Interviewer: A loop tryptophan stands out at this site on the target, a predicted Jab1/MPN-domain metalloprotease from Acidilobus.

The target sequence is: MRSLVIGRGLAEHLRMLSMGRSEETGLCLGIGNRVLALEPAENVLRSPTEFMANPLDIVAGYAVAENLGVEVVALYHTHPGGLPVPSDKDAEGMRLWPLPWIIASRSGLRAWVLSNDAPEEIAIEIV

The starting nanobody is: QVQLQESGGGLVQAGGSLRLSCAASGRSISDLAVGWFRQAPGKEREFVTAIYGPGGETNYADSVKGRFTISRDNAKNTAYLQMNSLKPEDTAVYYCAGVDPRLDSEGKMRLYWGQGTQVTVSS

This is the structural model for those sequences.
Amino acid sequence: MRSLVIGRGLAEHLRMLSMGRSEETGLCLGIGNRVLALEPAENVLRSPTEFMANPLDIVAGYAVAENLGVEVVALYHTHPGGLPVPSDKDAEGMRLWPLPWIIASRSGLRAWVLSNDAPEEIAIEIV
Amino acid sequence: QVQLQESGGGLVQAGGSLRLSCAASGRSISDLAVGWFRQAPGKEREFVTAIYGPGGETNYADSVKGRFTISRDNAKNTAYLQMNSLKPEDTAVYYCAGVDPRLDSEGKMRLYWGQGTQVTVSS
């Protein structure tokens, strides 16, 4: 079963981002299934819908990970005022970039993968 | 399995033009997110441009916008970087890179690099 591991500090950072006024998105950098850092979309990615409109930020993000000696293990997205569940637009983004997605909201973090063309929840362990 | 090979670099006068090629094998170029990066001596590799998907969506670094154009020829399985109005600061090794959105056996998307082609712009 696929799962992700994220440190308590980084998980709290994602929850704090989800309390902002706008959706935040970016890359989860790490090794194996462990998330070690977040690379915000300010210079690399914009939003899940911008992935669909301009997916070139994925190439740039992978180059950043390589320069840091890490991998891209997931994407992250925040839902201010929402649930940590993929929207229809998030699902479209997952079909283009079928990495695991971490969706954060005030209520917590949940992780998702695409299975049979639909989002399926996977475990996320906070350590 | 995906391999990328650049060609077309060389020496050119400022104000001139060059076209770089990135030939892909092991995968259709239209199925990859393909980008160009460059690395000048003593500097970190920087993003230049990329193209992806059936629609051929593109993006450009501000430093090259309006001067460089990325394109591809699916029949030749090749991406191109047309570089116009070249400046001495464009001197660098140019690398083709690609991300295959298919997951590998570990569930990862992989980044592939070409070996690079030198572009030198003299004043």

With each chain numbered sequentially, rather than by an antibody scheme, how do they meet?

Designer: That tryptophan, W97, touches binder Y52, P101 and M109. Binder framework residues F37, F47 and W113 lie against the target helix carrying V59, A60, A63 and E66. Every structure and binding change here is computed, and none is confirmed by measurement.

Interviewer: Call the running best the parent sequence. The first candidate swaps Y to W at position 52 in CDR2, where tyrosine touches target P55 and W97. What happens?

Designer: It is about as likely to bind, by the model, so the parent sequence stays. Tryptophan keeps both contacts and adds target L96, with no evident benefit.

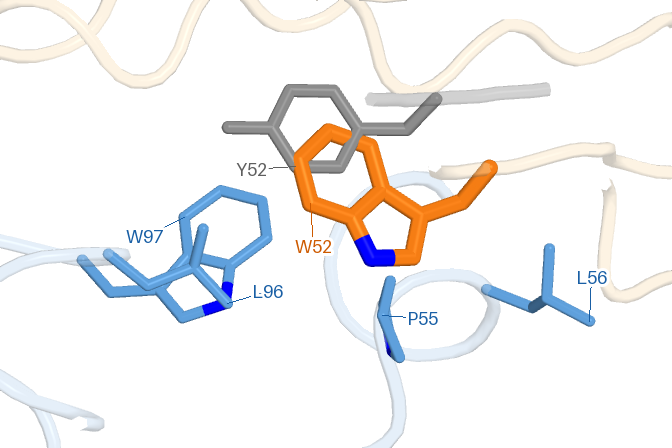
Y to W at position 52, with the old side chain gray, the new one orange, and target P55, L56, L96 and W97 blue. Throughout, dashed lines are the polar contacts of just the one model drawn; only those that persist from model to model count as bonds in the text.

Interviewer: What about G to T at position 35, Y to R at position 52 and G to L at position 107 together? Besides that tyrosine, they replace a CDR1 glycine grazing target V59 and a CDR3 glycine with no steady contact.

Designer: That candidate is far inferior by the score. The model cannot place it reliably, and no single swap can take the blame.

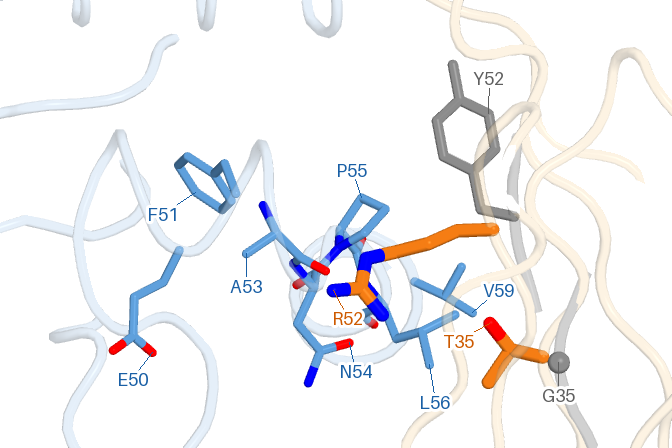
Y to R at position 52 and G to T at position 35, laid onto the earlier pose near target P55, L56 and V59.

Interviewer: Next come Y to W at position 52, T to L at position 58 and L to V at position 103. In CDR2, T58 brushes target L56, while CDR3's L103 rests on target P98.

Designer: Together they are expected to hurt, and the pose is uncertain. Since tryptophan alone is neutral, the other swaps or the combination probably account for it.

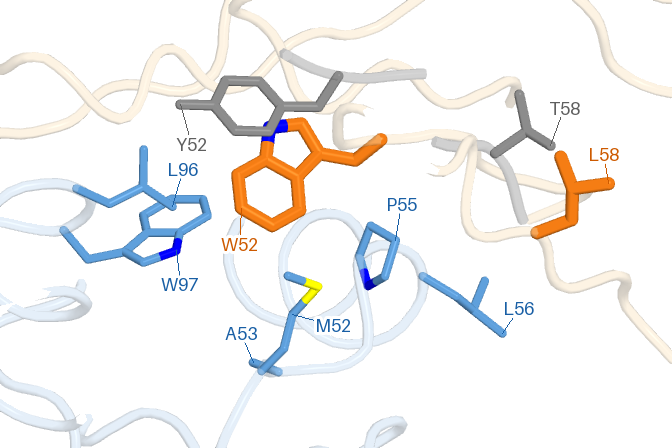
Y to W at position 52 and T to L at position 58, with target P55, L56, L96 and W97.

Interviewer: And G to S at position 35 alone, where glycine just reaches target V59?

Designer: The binder is less likely to bind, by the model. No dependable pose emerges, so it is only a guess that this spot lacks room for a side chain.

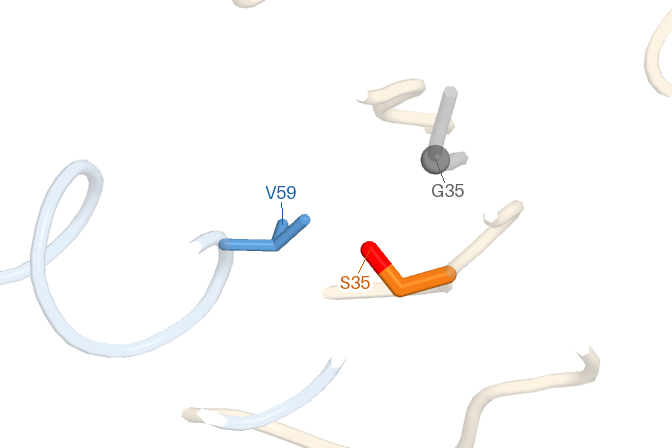
G to S at position 35, beside target V59.

Interviewer: In CDR3, L111 lies against target Y62 and E66. How does L to N at position 111 fare?

Designer: It is inferior by the score, with its placement unresolved. A polar amide probably covers the tyrosine ring less well than leucine's hydrocarbon does.

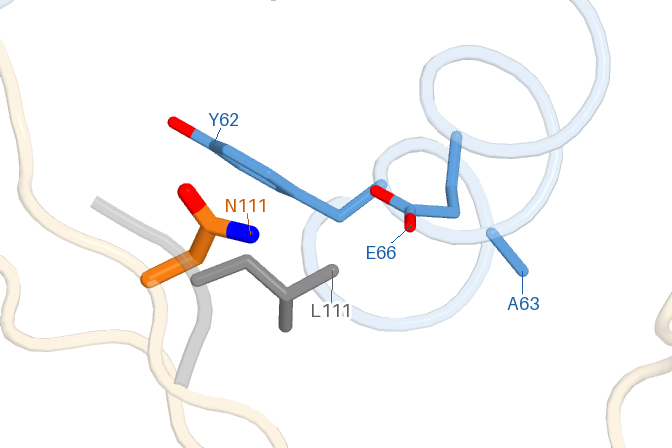
L to N at position 111, with target Y62, A63 and E66.

Interviewer: Take A to R at position 33, in CDR1. The alanine lightly touches target V59 and W97.

Designer: This swap is expected to hurt, leaving the starting design as the parent sequence. There are no trustworthy new contacts to read, though a long, charged side chain may fit poorly beside those nonpolar residues.

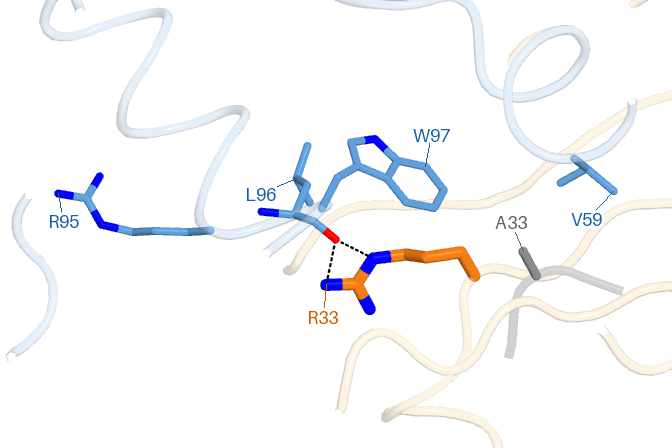
A to R at position 33, with target V59, R95, L96 and W97.

Interviewer: What does Y to N at position 52 do, replacing the ring against target P55 and W97?

Designer: It makes the candidate far more likely to bind, by the model, and this becomes the parent sequence. Asparagine retains only target P55, so the contacts don't explain the gain. Perhaps a large aromatic ring crowds this spot.

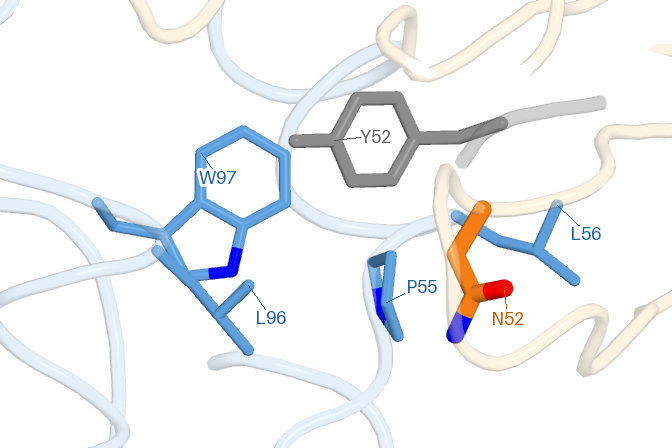
Y to N at position 52, with target P55, L56, L96 and W97.

Interviewer: Now consider E to I at position 57 in CDR2, with P to R at position 101 and G to Y at position 107 in CDR3. Of the old residues, only the proline has a steady contact, with target W97.

Designer: The combination is far superior by the score, and all three swaps carry forward. Binder R101 hydrogen-bonds to the backbone of target L96 and lies against W97. Binder Y107 reaches target M1, while I57 has no consistent partner.

Elsewhere, binder N52 meets target W97, binder K108 hydrogen-bonds to the backbone of target G32, and binder E106 approaches the like-charged target E71. The added bonds and packing plausibly outweigh that repulsion, but no swap earns individual credit.

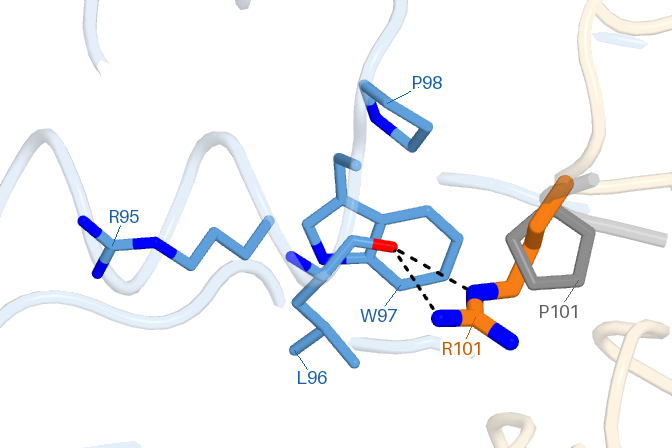
P to R at position 101, with target R95, L96, W97 and P98.

Interviewer: Suppose the swap is R to W at position 101, where arginine now engages target L96 and W97.

Designer: That is expected to hurt greatly. The model finds no convincing pose, perhaps because a rigid indole cannot reproduce the flexible arginine's reach to the target backbone.

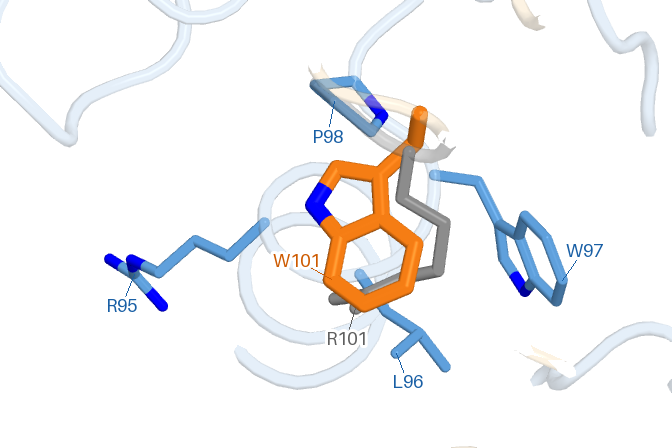
R to W at position 101, with target R95, L96, W97 and P98.

Interviewer: In the parent sequence, CDR2's A50 touches target V59. What comes of A to T at position 50?

Designer: The result is inferior by the score. Threonine touches target L56 as well as V59, but binder F47 loses target A60. The extra bulk may disturb the neighboring framework's fit.

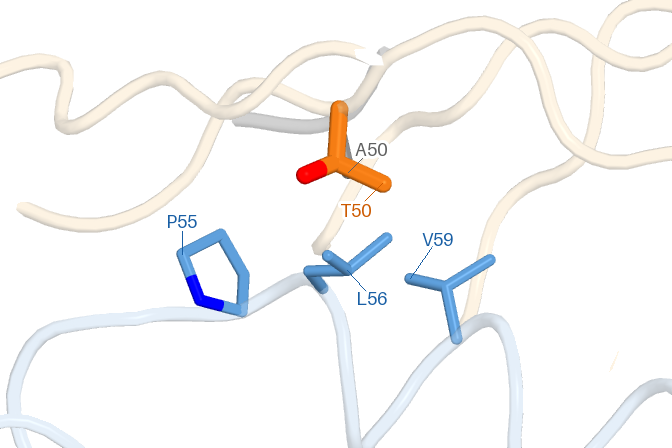
A to T at position 50, with target P55, L56 and V59.

Interviewer: How about R to N at position 110? That CDR3 arginine forms a salt bridge with target E71.

Designer: By the model, this candidate is less likely to bind. Asparagine makes no lasting contact, and binder E106 also leaves the vicinity of target E71. Losing the bridge apparently costs more than easing that repulsion saves.

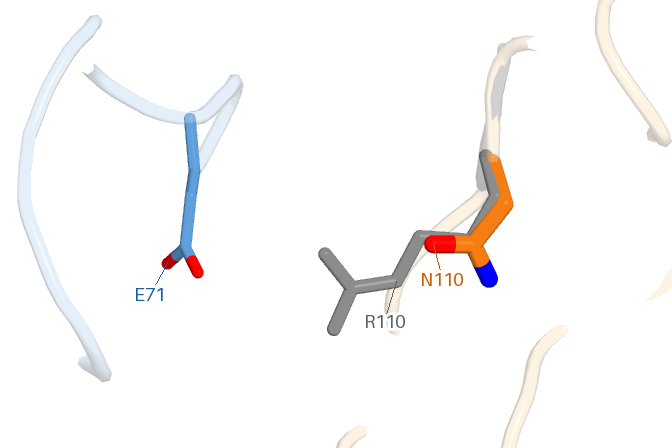
R to N at position 110, beside target E71.

Interviewer: And L to W at position 111, replacing the leucine against target Y62 and E66?

Designer: It is far inferior by the score. The pose shifts, tryptophan finds no stable partner, and binder F47 and V99 lose target A60 and V59, respectively. Taken with the asparagine result, this suggests the position needs a nonpolar side chain of moderate size.

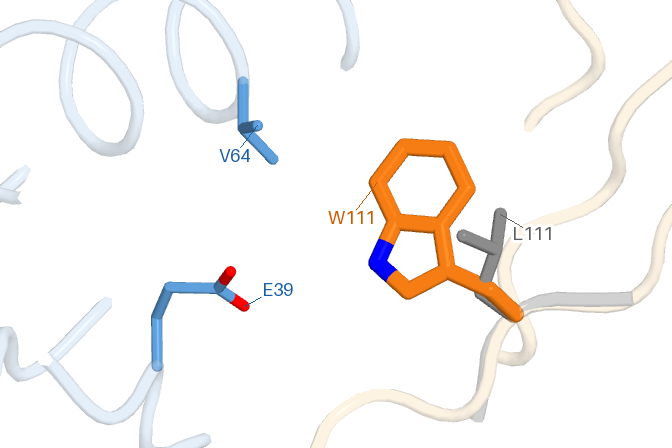
L to W at position 111, with the old binder laid onto the new pose and target E39 and V64 drawn.

Interviewer: Binder N52 currently touches target W97. What follows from N to M at position 52?

Designer: The two are about level by the score, so asparagine stays. Methionine contacts target P55, L96 and W97, and binder F47 gains target L56 and V59. The cost of ordering a long, flexible side chain may offset that packing.

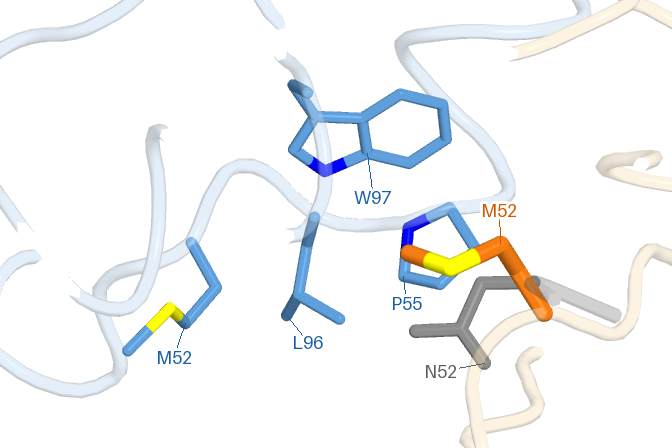
N to M at position 52, with target M52, P55, L96 and W97.

Interviewer: And N to V at position 52, starting from that same contact with target W97?

Designer: Valine is expected to help, and it enters the parent sequence. It touches target P55, L96 and W97. Binder F47 gains target L56, although binder P54 loses target L96 and binder R101 loses target W97.

Methionine reaches the same residues, so shape probably matters. Valine is compact like asparagine but also nonpolar, which may suit this hydrophobic patch without the bulk of tyrosine or tryptophan.

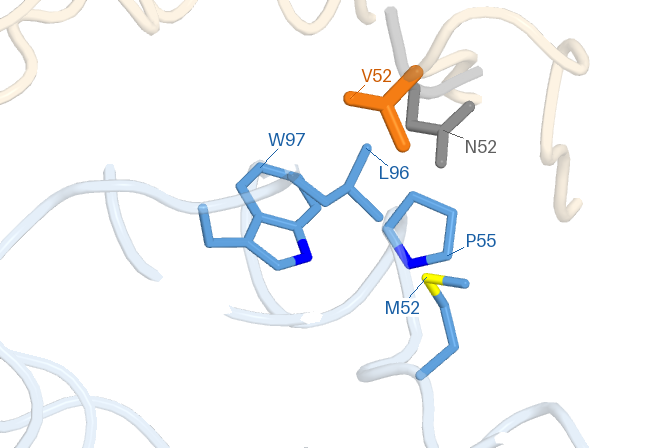
N to V at position 52, with target M52, P55, L96 and W97.

Interviewer: Binder L103 now sits against target P98 and L99. What about L to E at position 103?

Designer: That leaves it less likely to bind, by the model. Glutamate only skims target P98, and the salt bridge from binder R110 to target E71 disappears. A carboxylate is presumably a poor match for this nonpolar stretch of loop.

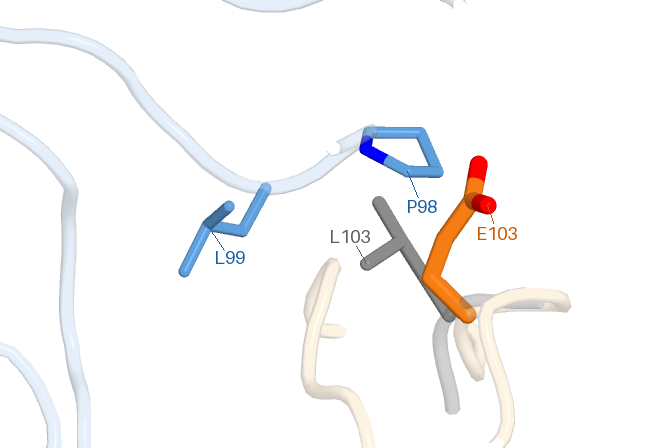
L to E at position 103, with target P98 and L99.

Interviewer: Consider K to A at position 108. This CDR3 lysine forms a salt bridge with target E71, hydrogen-bonds to the backbone of target G32 and touches target V73.

Designer: The swap is expected to hurt badly. Alanine holds none of those contacts. Binder R110 also loses its bridge and binder L103 loses target L99, though binder R101 regains target W97. The lysine seems to anchor the surrounding loop.

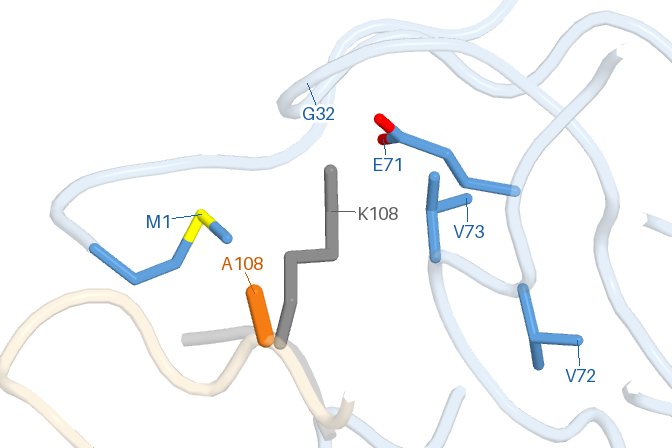
K to A at position 108, with target G32, E71 and V73.

Interviewer: What happens with R to F at position 101? The arginine rests on target L96 and hydrogen-bonds to the target backbone at R95 and L96.

Designer: The candidate is far less likely to bind, by the model. Phenylalanine meets target W97 but cannot make those bonds, and binder A50 and I57 both lose target P55. With both aromatic replacements faring poorly, arginine's reach and hydrogen-bond donors look important.

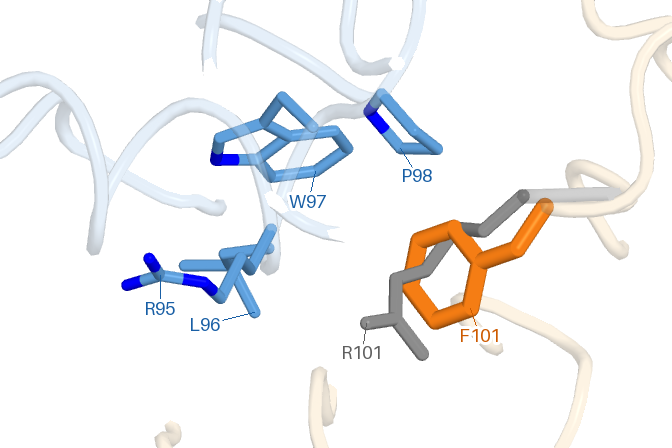
R to F at position 101, with target R95, L96, W97 and P98.

Interviewer: Which design comes out best overall?

Designer: The one carrying V52, I57, R101 and Y107, which is far superior to the start by the score and has a confidently predicted interface.

Its sequence is: QVQLQESGGGLVQAGGSLRLSCAASGRSISDLAVGWFRQAPGKEREFVTAIVGPGGITNYADSVKGRFTISRDNAKNTAYLQMNSLKPEDTAVYYCAGVDRRLDSEYKMRLYWGQGTQVTVSS

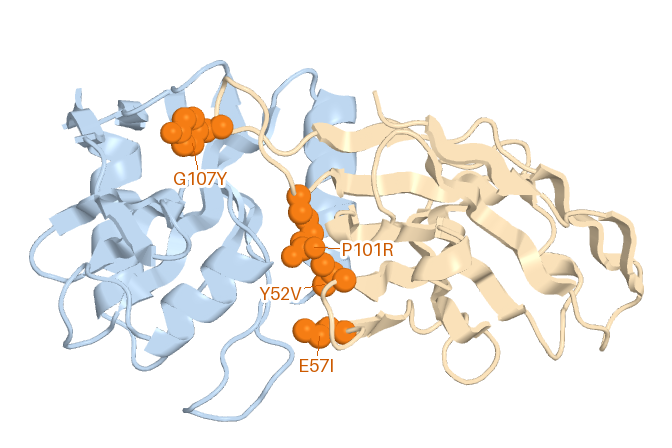
The whole final complex, with the target pale blue, the binder pale orange and side chains that differ from the start as orange spheres.

Interviewer: So what does this target want from a binder?

Designer: The predictions favor a closely fitted nonpolar surface with polar anchors. Binder F37, F47, V99, L111 and W113 cover the target's helical face from L56 to E66, with W113 also hydrogen-bonding to that glutamate. Binder L103 and M109 cover the target loop from W97 to L99, and a compact hydrophobic residue at binder position 52 fits against target P55, L96 and W97.

For anchors, they favor binder R101, donating hydrogen bonds to the target backbone, and positive charges at binder positions 108 and 110, facing target E71. The lysine at 108 appears especially important. Binder I57 and Y107 both touch the target in the final model, but their separate worth is unknown.

The predictions argue against enlarging the small binder residues at 33, 35 and 50, placing large rings at 52 or 101, putting an acid at 103, or making 111 polar or oversized. They favor side chains whose size and chemistry match their spot, since extra contacts alone often bring no expected gain.